Side-chain substitutions in a minibinder against an Aurantimonas DUF29 protein

A lone tryptophan stood out among the leucines and charged residues of the site studied here, a largely helical surface of a DUF29 domain-containing protein from Aurantimonas. The binder had 64 residues and three helices. All structures were predicted, and every verdict on binding was computed from them rather than measured.

Target sequence: MSDNTVPDRTAHASDFFAWSQDQARLLRRLPGLCPDLPHALDLENVAEEIEDLGRAELAALESQIRNIFVHLIKACSDPASRAIPHWRTEATIFHAELVQRFFPSLRQRIDLQQTWRLALRIAHAALREHGREIGADMPADCPFRLDELVAEDFDFDQAAARLAIQRNADRTS

Starting binder: MSSRTRFIIEALMEFIREFRENKGNLSRDEKREMLREILEYILELIKLYFDSYDDEIFREIFFA

Each candidate carried substitutions in the binder and was compared with the reference, the best design up to that point. The first reference was the starting binder, which could not be placed reliably on the target.

(1) With glutamine in place of Arg32 in helix 2 and tryptophan in place of Phe62 in helix 3, predicted binding was unchanged. Trading a charge for an amide and enlarging an aromatic ring left the binding mode unresolved.

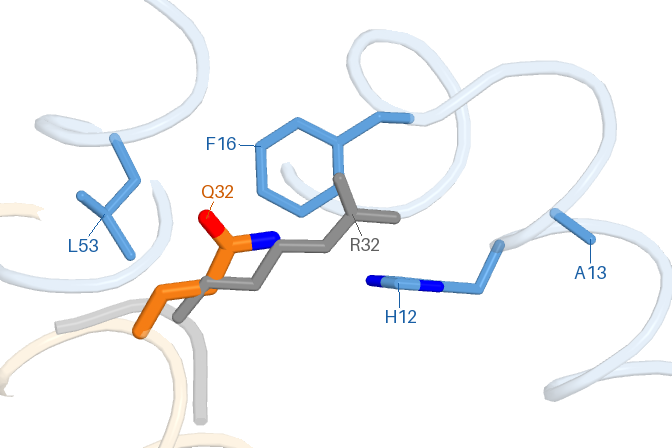
Glutamine in place of Arg32 near target Phe16 and Leu53, with the old side chain gray, the new one orange and target residues blue. Dashes in these pictures mark polar contacts in a single prediction; the text counts only contacts that most of the models share.

(2) Phenylalanine in place of Ile16 in helix 1, together with aspartate in place of Arg28 in helix 2, came out behind in the prediction. Without a dependable pose, neither the added bulk nor the charge reversal could be singled out.

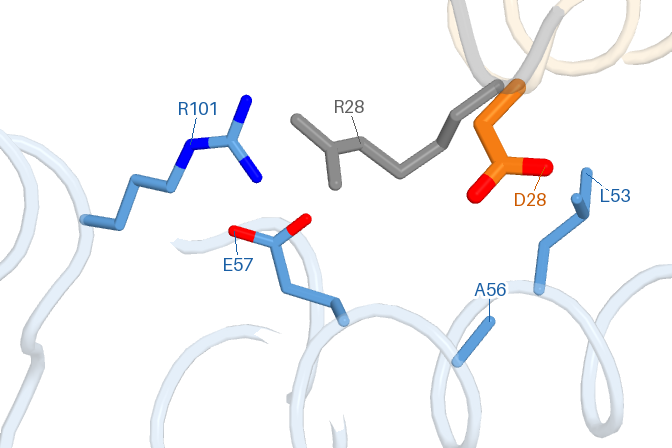
Aspartate in place of Arg28, with target Leu53, Glu57 and Arg101.

(3) Isoleucine in place of Met1, at the N-terminus, left predicted binding unchanged. One hydrophobic side chain replaced another, and the placement stayed uncertain.

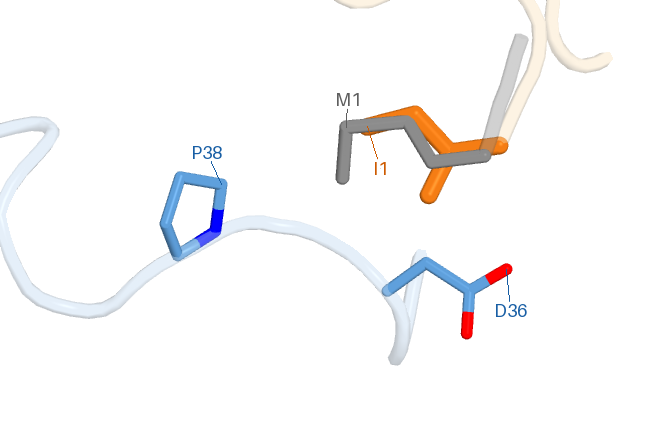
Isoleucine in place of Met1, with target Asp36 and Pro38.

(4) Lysine in place of Tyr49 in helix 2 reduced predicted binding. A flexible cation replaced an aromatic ring, but there were no trustworthy contacts to explain the loss.

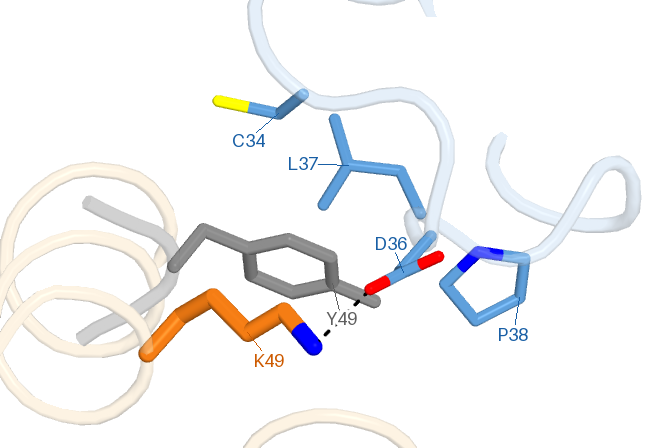
Lysine in place of Tyr49, with target Asp36, Leu37 and Pro38.

(5) The candidate with leucine in place of Lys23 in helix 1 and alanine in place of Arg32 came out behind in the prediction. Two positive charges disappeared together, and the uncertain pose could not show which mattered.

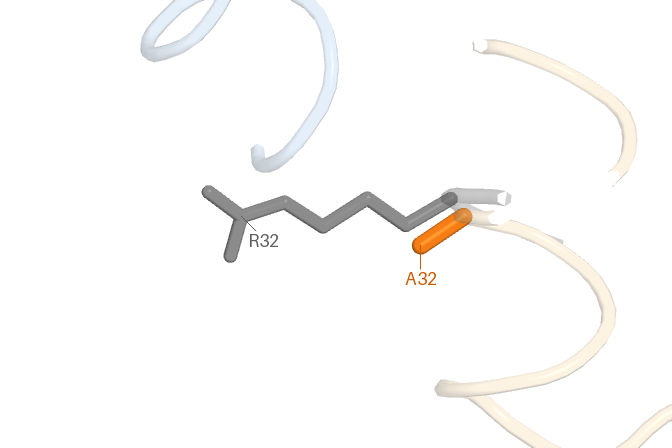
Alanine in place of Arg32, with the old binder laid onto the new pose and no target residue close enough to draw.

(6) Predicted binding was unchanged by glutamine in place of Leu39. This polar side chain in helix 2 gave the binder no definite position on the target.

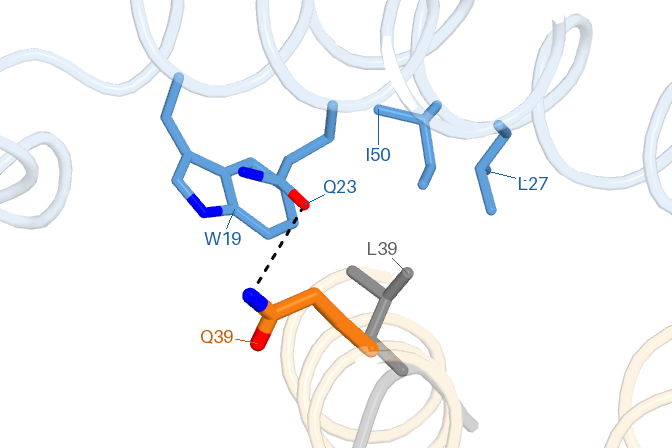
Glutamine in place of Leu39, with target Trp19, Gln23, Leu27 and Ile50.

(7) Threonine in place of Ile46, also in helix 2, came out level in the prediction. The smaller, hydroxyl-bearing residue did not settle the pose.

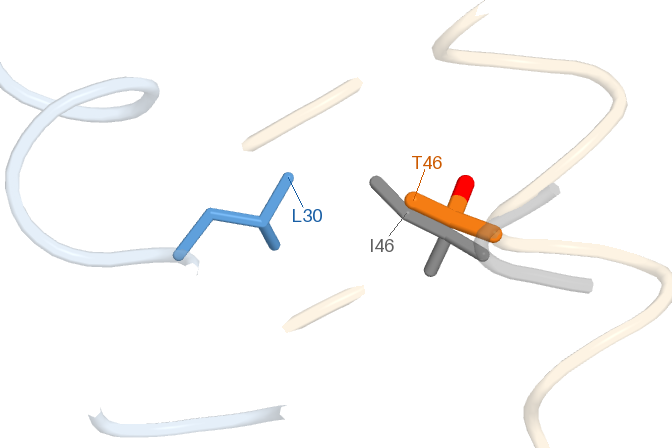
Threonine in place of Ile46, with target Leu30.

(8) With isoleucine in place of Lys23, predicted binding was reduced. Both candidates that made this position hydrophobic had fallen behind, suggesting a preference for the lysine, although no reliable contacts showed why.

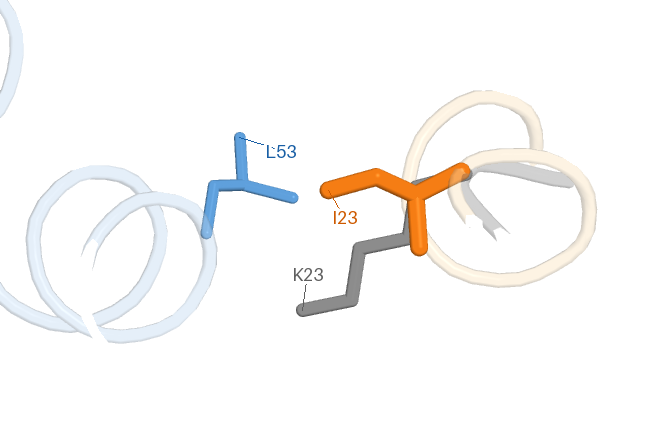
Isoleucine in place of Lys23, with target Leu53 and the old binder laid onto the new pose.

(9) Tryptophan in place of Phe62, this time alone, left predicted binding unchanged. As in the first candidate, the larger ring produced no convincing complex.

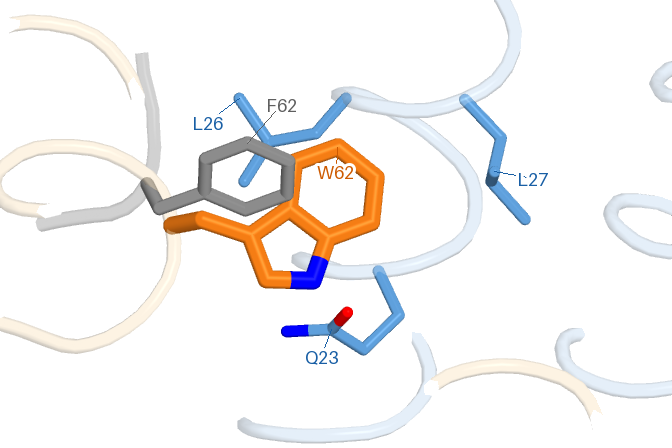
Tryptophan in place of Phe62, with target Gln23, Leu26 and Leu27.

(10) Isoleucine in place of Phe62 came out even in the prediction. Neither enlarging nor removing the ring had made a difference, and the starting binder remained the reference.

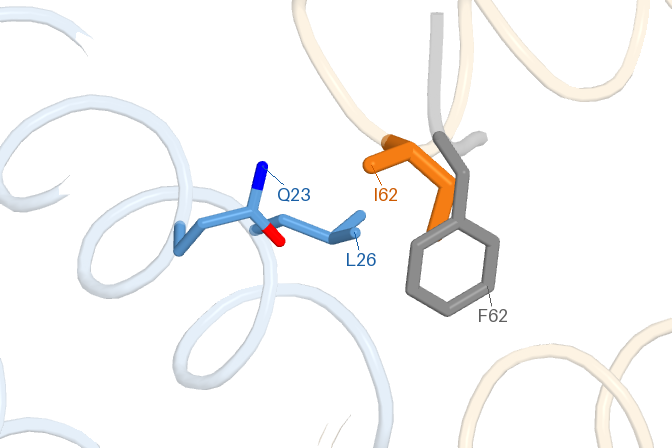
Isoleucine in place of Phe62, with target Gln23 and Leu26.

(11) Tyrosine in place of Ile9 in helix 1, combined with valine in place of Ile46, greatly improved predicted binding. A well-defined pose emerged, in which Tyr9 lay against target Pro38 and Leu41, and Val46 against target Leu30 and Leu37. Aromatic rings pack well on proline, and valine offers neighbouring leucines a compact nonpolar surface, so either substitution might have helped. Neither was tested alone, and both were carried into the new reference.

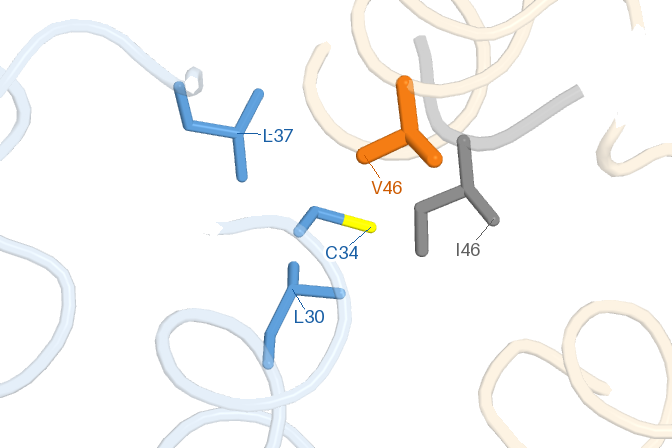
Valine in place of Ile46, with target Leu30, Cys34 and Leu37.

(12) Glutamate in place of Phe19 in helix 1, with alanine in place of Arg28, came out far behind in the prediction. In the reference, Phe19 had rested on target Glu49, while Arg28 formed a salt bridge with target Glu57 despite the nearby positive charge of target Arg101. The candidate lost its defined pose. Setting an acid beside an acid and deleting a salt bridge were both plausible causes, but their effects could not be separated.

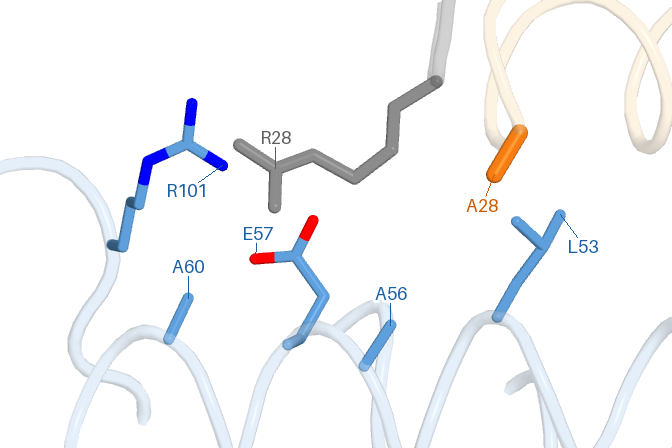
Alanine in place of Arg28, laid onto the earlier design's pose, with target Leu53, Glu57 and Arg101.

(13) Tryptophan in place of Glu60 in helix 3 improved predicted binding. The glutamate had only grazed target Leu26. The tryptophan packed against target Leu26, Leu27 and Leu30, hydrogen-bonded to target Gln23 and made a backbone hydrogen bond with target Arg9. An indole, with its broad nonpolar face and single donor, probably suited this leucine patch and its polar rim better than a carboxylate did.

The pose also shifted: binder Arg28, Ile42 and Leu43 gained packing on target Ala56, Val46 and Arg9, respectively, while binder Leu39 left target Ile50. This candidate became the reference.

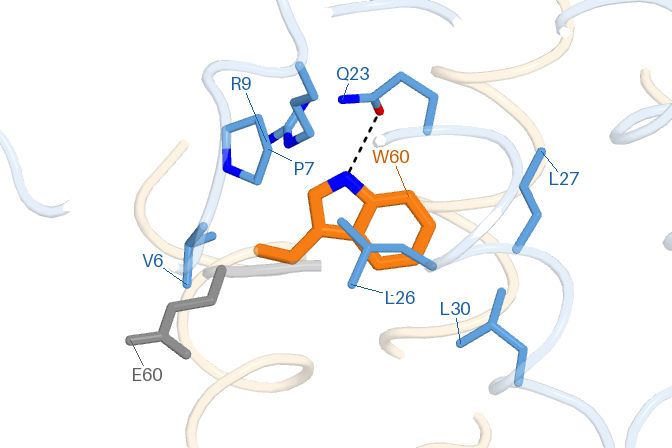
Tryptophan in place of Glu60, with target Arg9, Gln23, Leu26, Leu27 and Leu30.

(14) Predicted binding was sharply reduced by arginine in place of Trp60. The arginine kept no stable contact with the target, forfeiting the leucine packing and both hydrogen bonds. The binder shifted, with its Leu39 returning to target Ile50 and its Ile42 and Leu43 losing their recently gained contacts. Since both glutamate and arginine did worse than tryptophan, the patch appeared to favor a large uncharged surface over either charge.

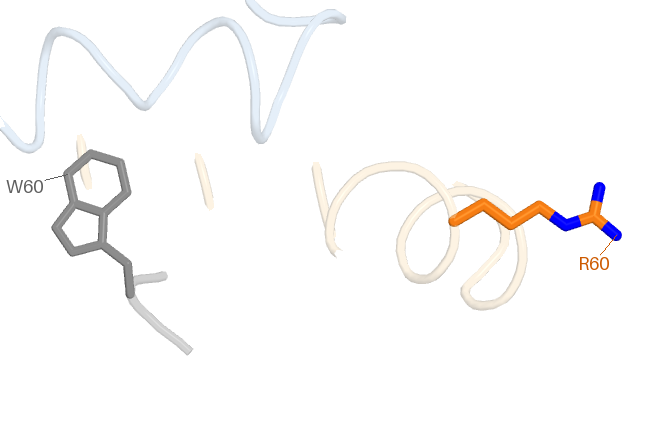
Arginine in place of Trp60, with the old binder laid onto the new pose and no target residue close enough to draw.

(15) Alanine in place of Asp54, in the loop before helix 3, together with arginine in place of Trp60, came out far behind in the prediction. Asp54 had formed a salt bridge with target Arg29 and touched target Leu33; with it and the tryptophan gone, no reliable pose remained. Arg60 alone had already caused a large loss, so the cost of the alanine was unknown.

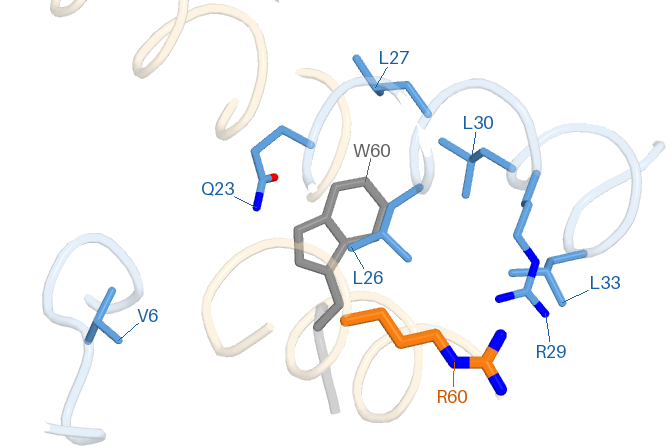
Arginine in place of Trp60, with target Gln23, Leu26, Leu27, Arg29 and Leu30.

(16) With tyrosine in place of Phe19, predicted binding was unchanged. Both rings lay against target Glu49, and the added hydroxyl found no new partner. The reference kept its phenylalanine.

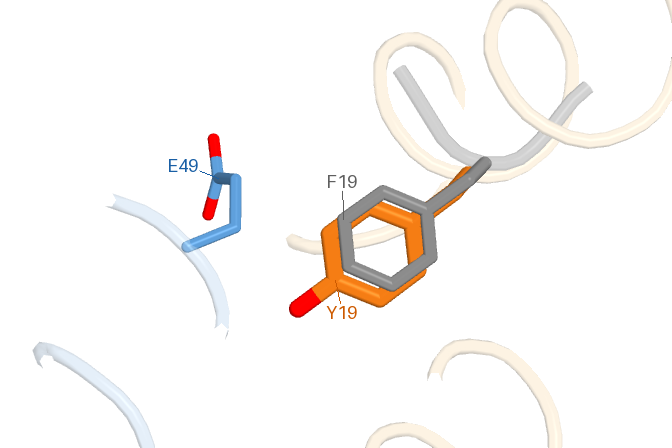
Tyrosine in place of Phe19, with target Glu49.

(17) Tryptophan in place of Tyr49 reduced predicted binding. It covered the same target loop residues as the tyrosine, Asp36, Leu37 and Pro38, but packing suffered along helix 2. Binder Leu45 and Val46 lost target Leu37, and binder Ile42 lost target Val46, although binder Tyr9 picked up target Leu41. The larger ring may have held the helix away from the surface.

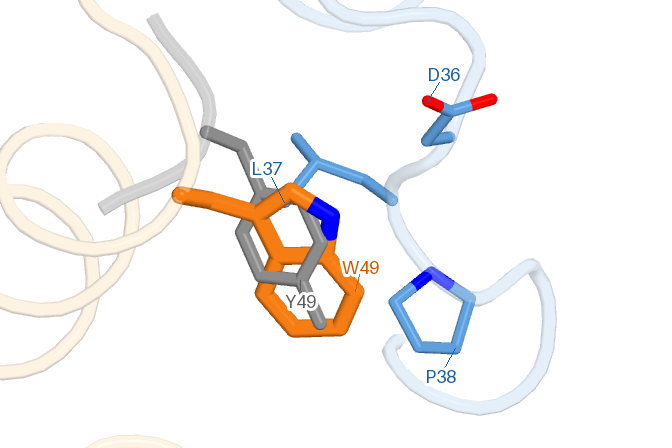
Tryptophan in place of Tyr49, with target Asp36, Leu37 and Pro38.

(18) Leucine in place of Phe50, in the loop after helix 2, came out level in the prediction and was not retained. Either side chain packed on target Cys34, so an aromatic ring seemed dispensable there. Among other rearrangements, binder Leu39 gained target Ile50, while binder Ile42 and Ile57 lost target Val46 and Arg29, respectively.

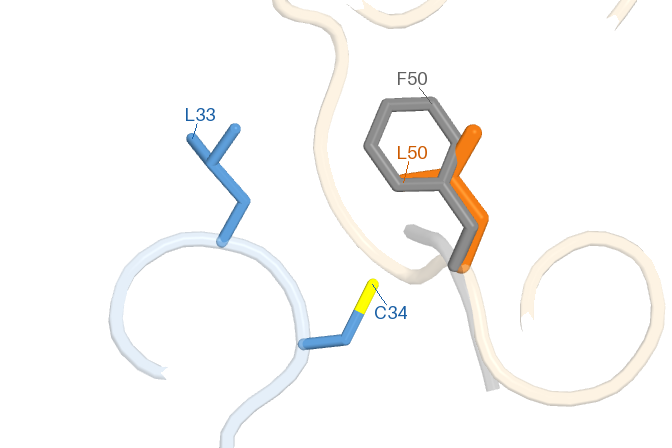
Leucine in place of Phe50, with target Leu33 and Cys34.

(19) Glutamate in place of Arg20 in helix 1 came out ahead in the prediction and was adopted. The arginine had merely brushed target Asp42 and Asn45, whereas the glutamate hydrogen-bonded to that asparagine. A carboxylate is a good acceptor for an amide donor, and this bond apparently outweighed both the like charge of nearby target Glu49 and the loss of contact between binder Arg59 and target Val6.

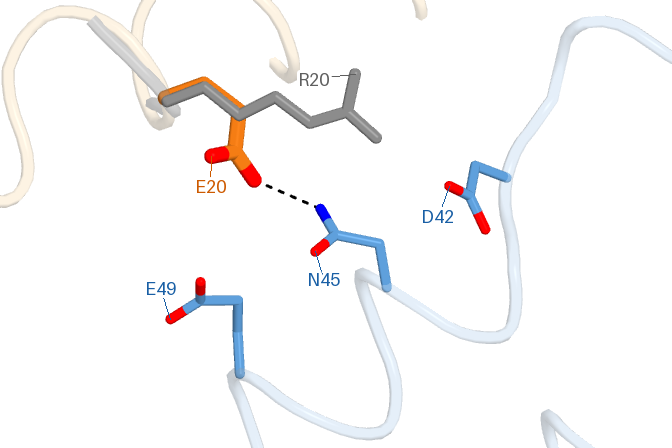
Glutamate in place of Arg20, with target Asp42, Asn45 and Glu49.

That candidate, carrying Tyr9, Glu20, Val46 and Trp60, was the best overall. It came out far ahead of the starting binder in the prediction, with a confidently modelled interface.

Final binder: MSSRTRFIYEALMEFIREFEENKGNLSRDEKREMLREILEYILELVKLYFDSYDDEIFRWIFFA

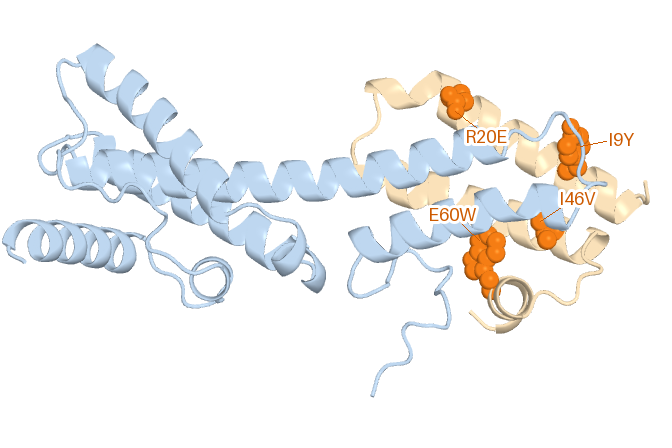
The final complex, with the target pale blue, the binder pale orange and side chains that differ from the start as orange spheres.

The predictions favored a hydrophobic interface with well-matched polar edges. The clearest preference was for tryptophan at binder position 60, covering target Leu26, Leu27 and Leu30 and bonding to target Gln23. Tyr9 and Val46 were favored as a pair, meeting target Pro38, Leu30 and Leu37. Tyrosine at binder position 49 suited the adjoining target loop, while position 19 accepted phenylalanine or tyrosine and position 50 phenylalanine or leucine. Binder Leu35, Ile38, Leu39 and Ile42 lined the target's helices, although their individual worth was not established.

At the edges, the predictions favored glutamate at binder position 20, opposite target Asn45. The final model also paired binder Lys23, Arg28 and Asp54 with target Glu49, Glu57 and Arg29, respectively, and candidates that removed these charges all fell behind, though mostly alongside other substitutions. The choices to avoid, by the same predictions, were a charged residue at binder position 60, lysine or the bulkier tryptophan at 49, a hydrophobic residue at 23, and an acid at 19 combined with the loss of Arg28.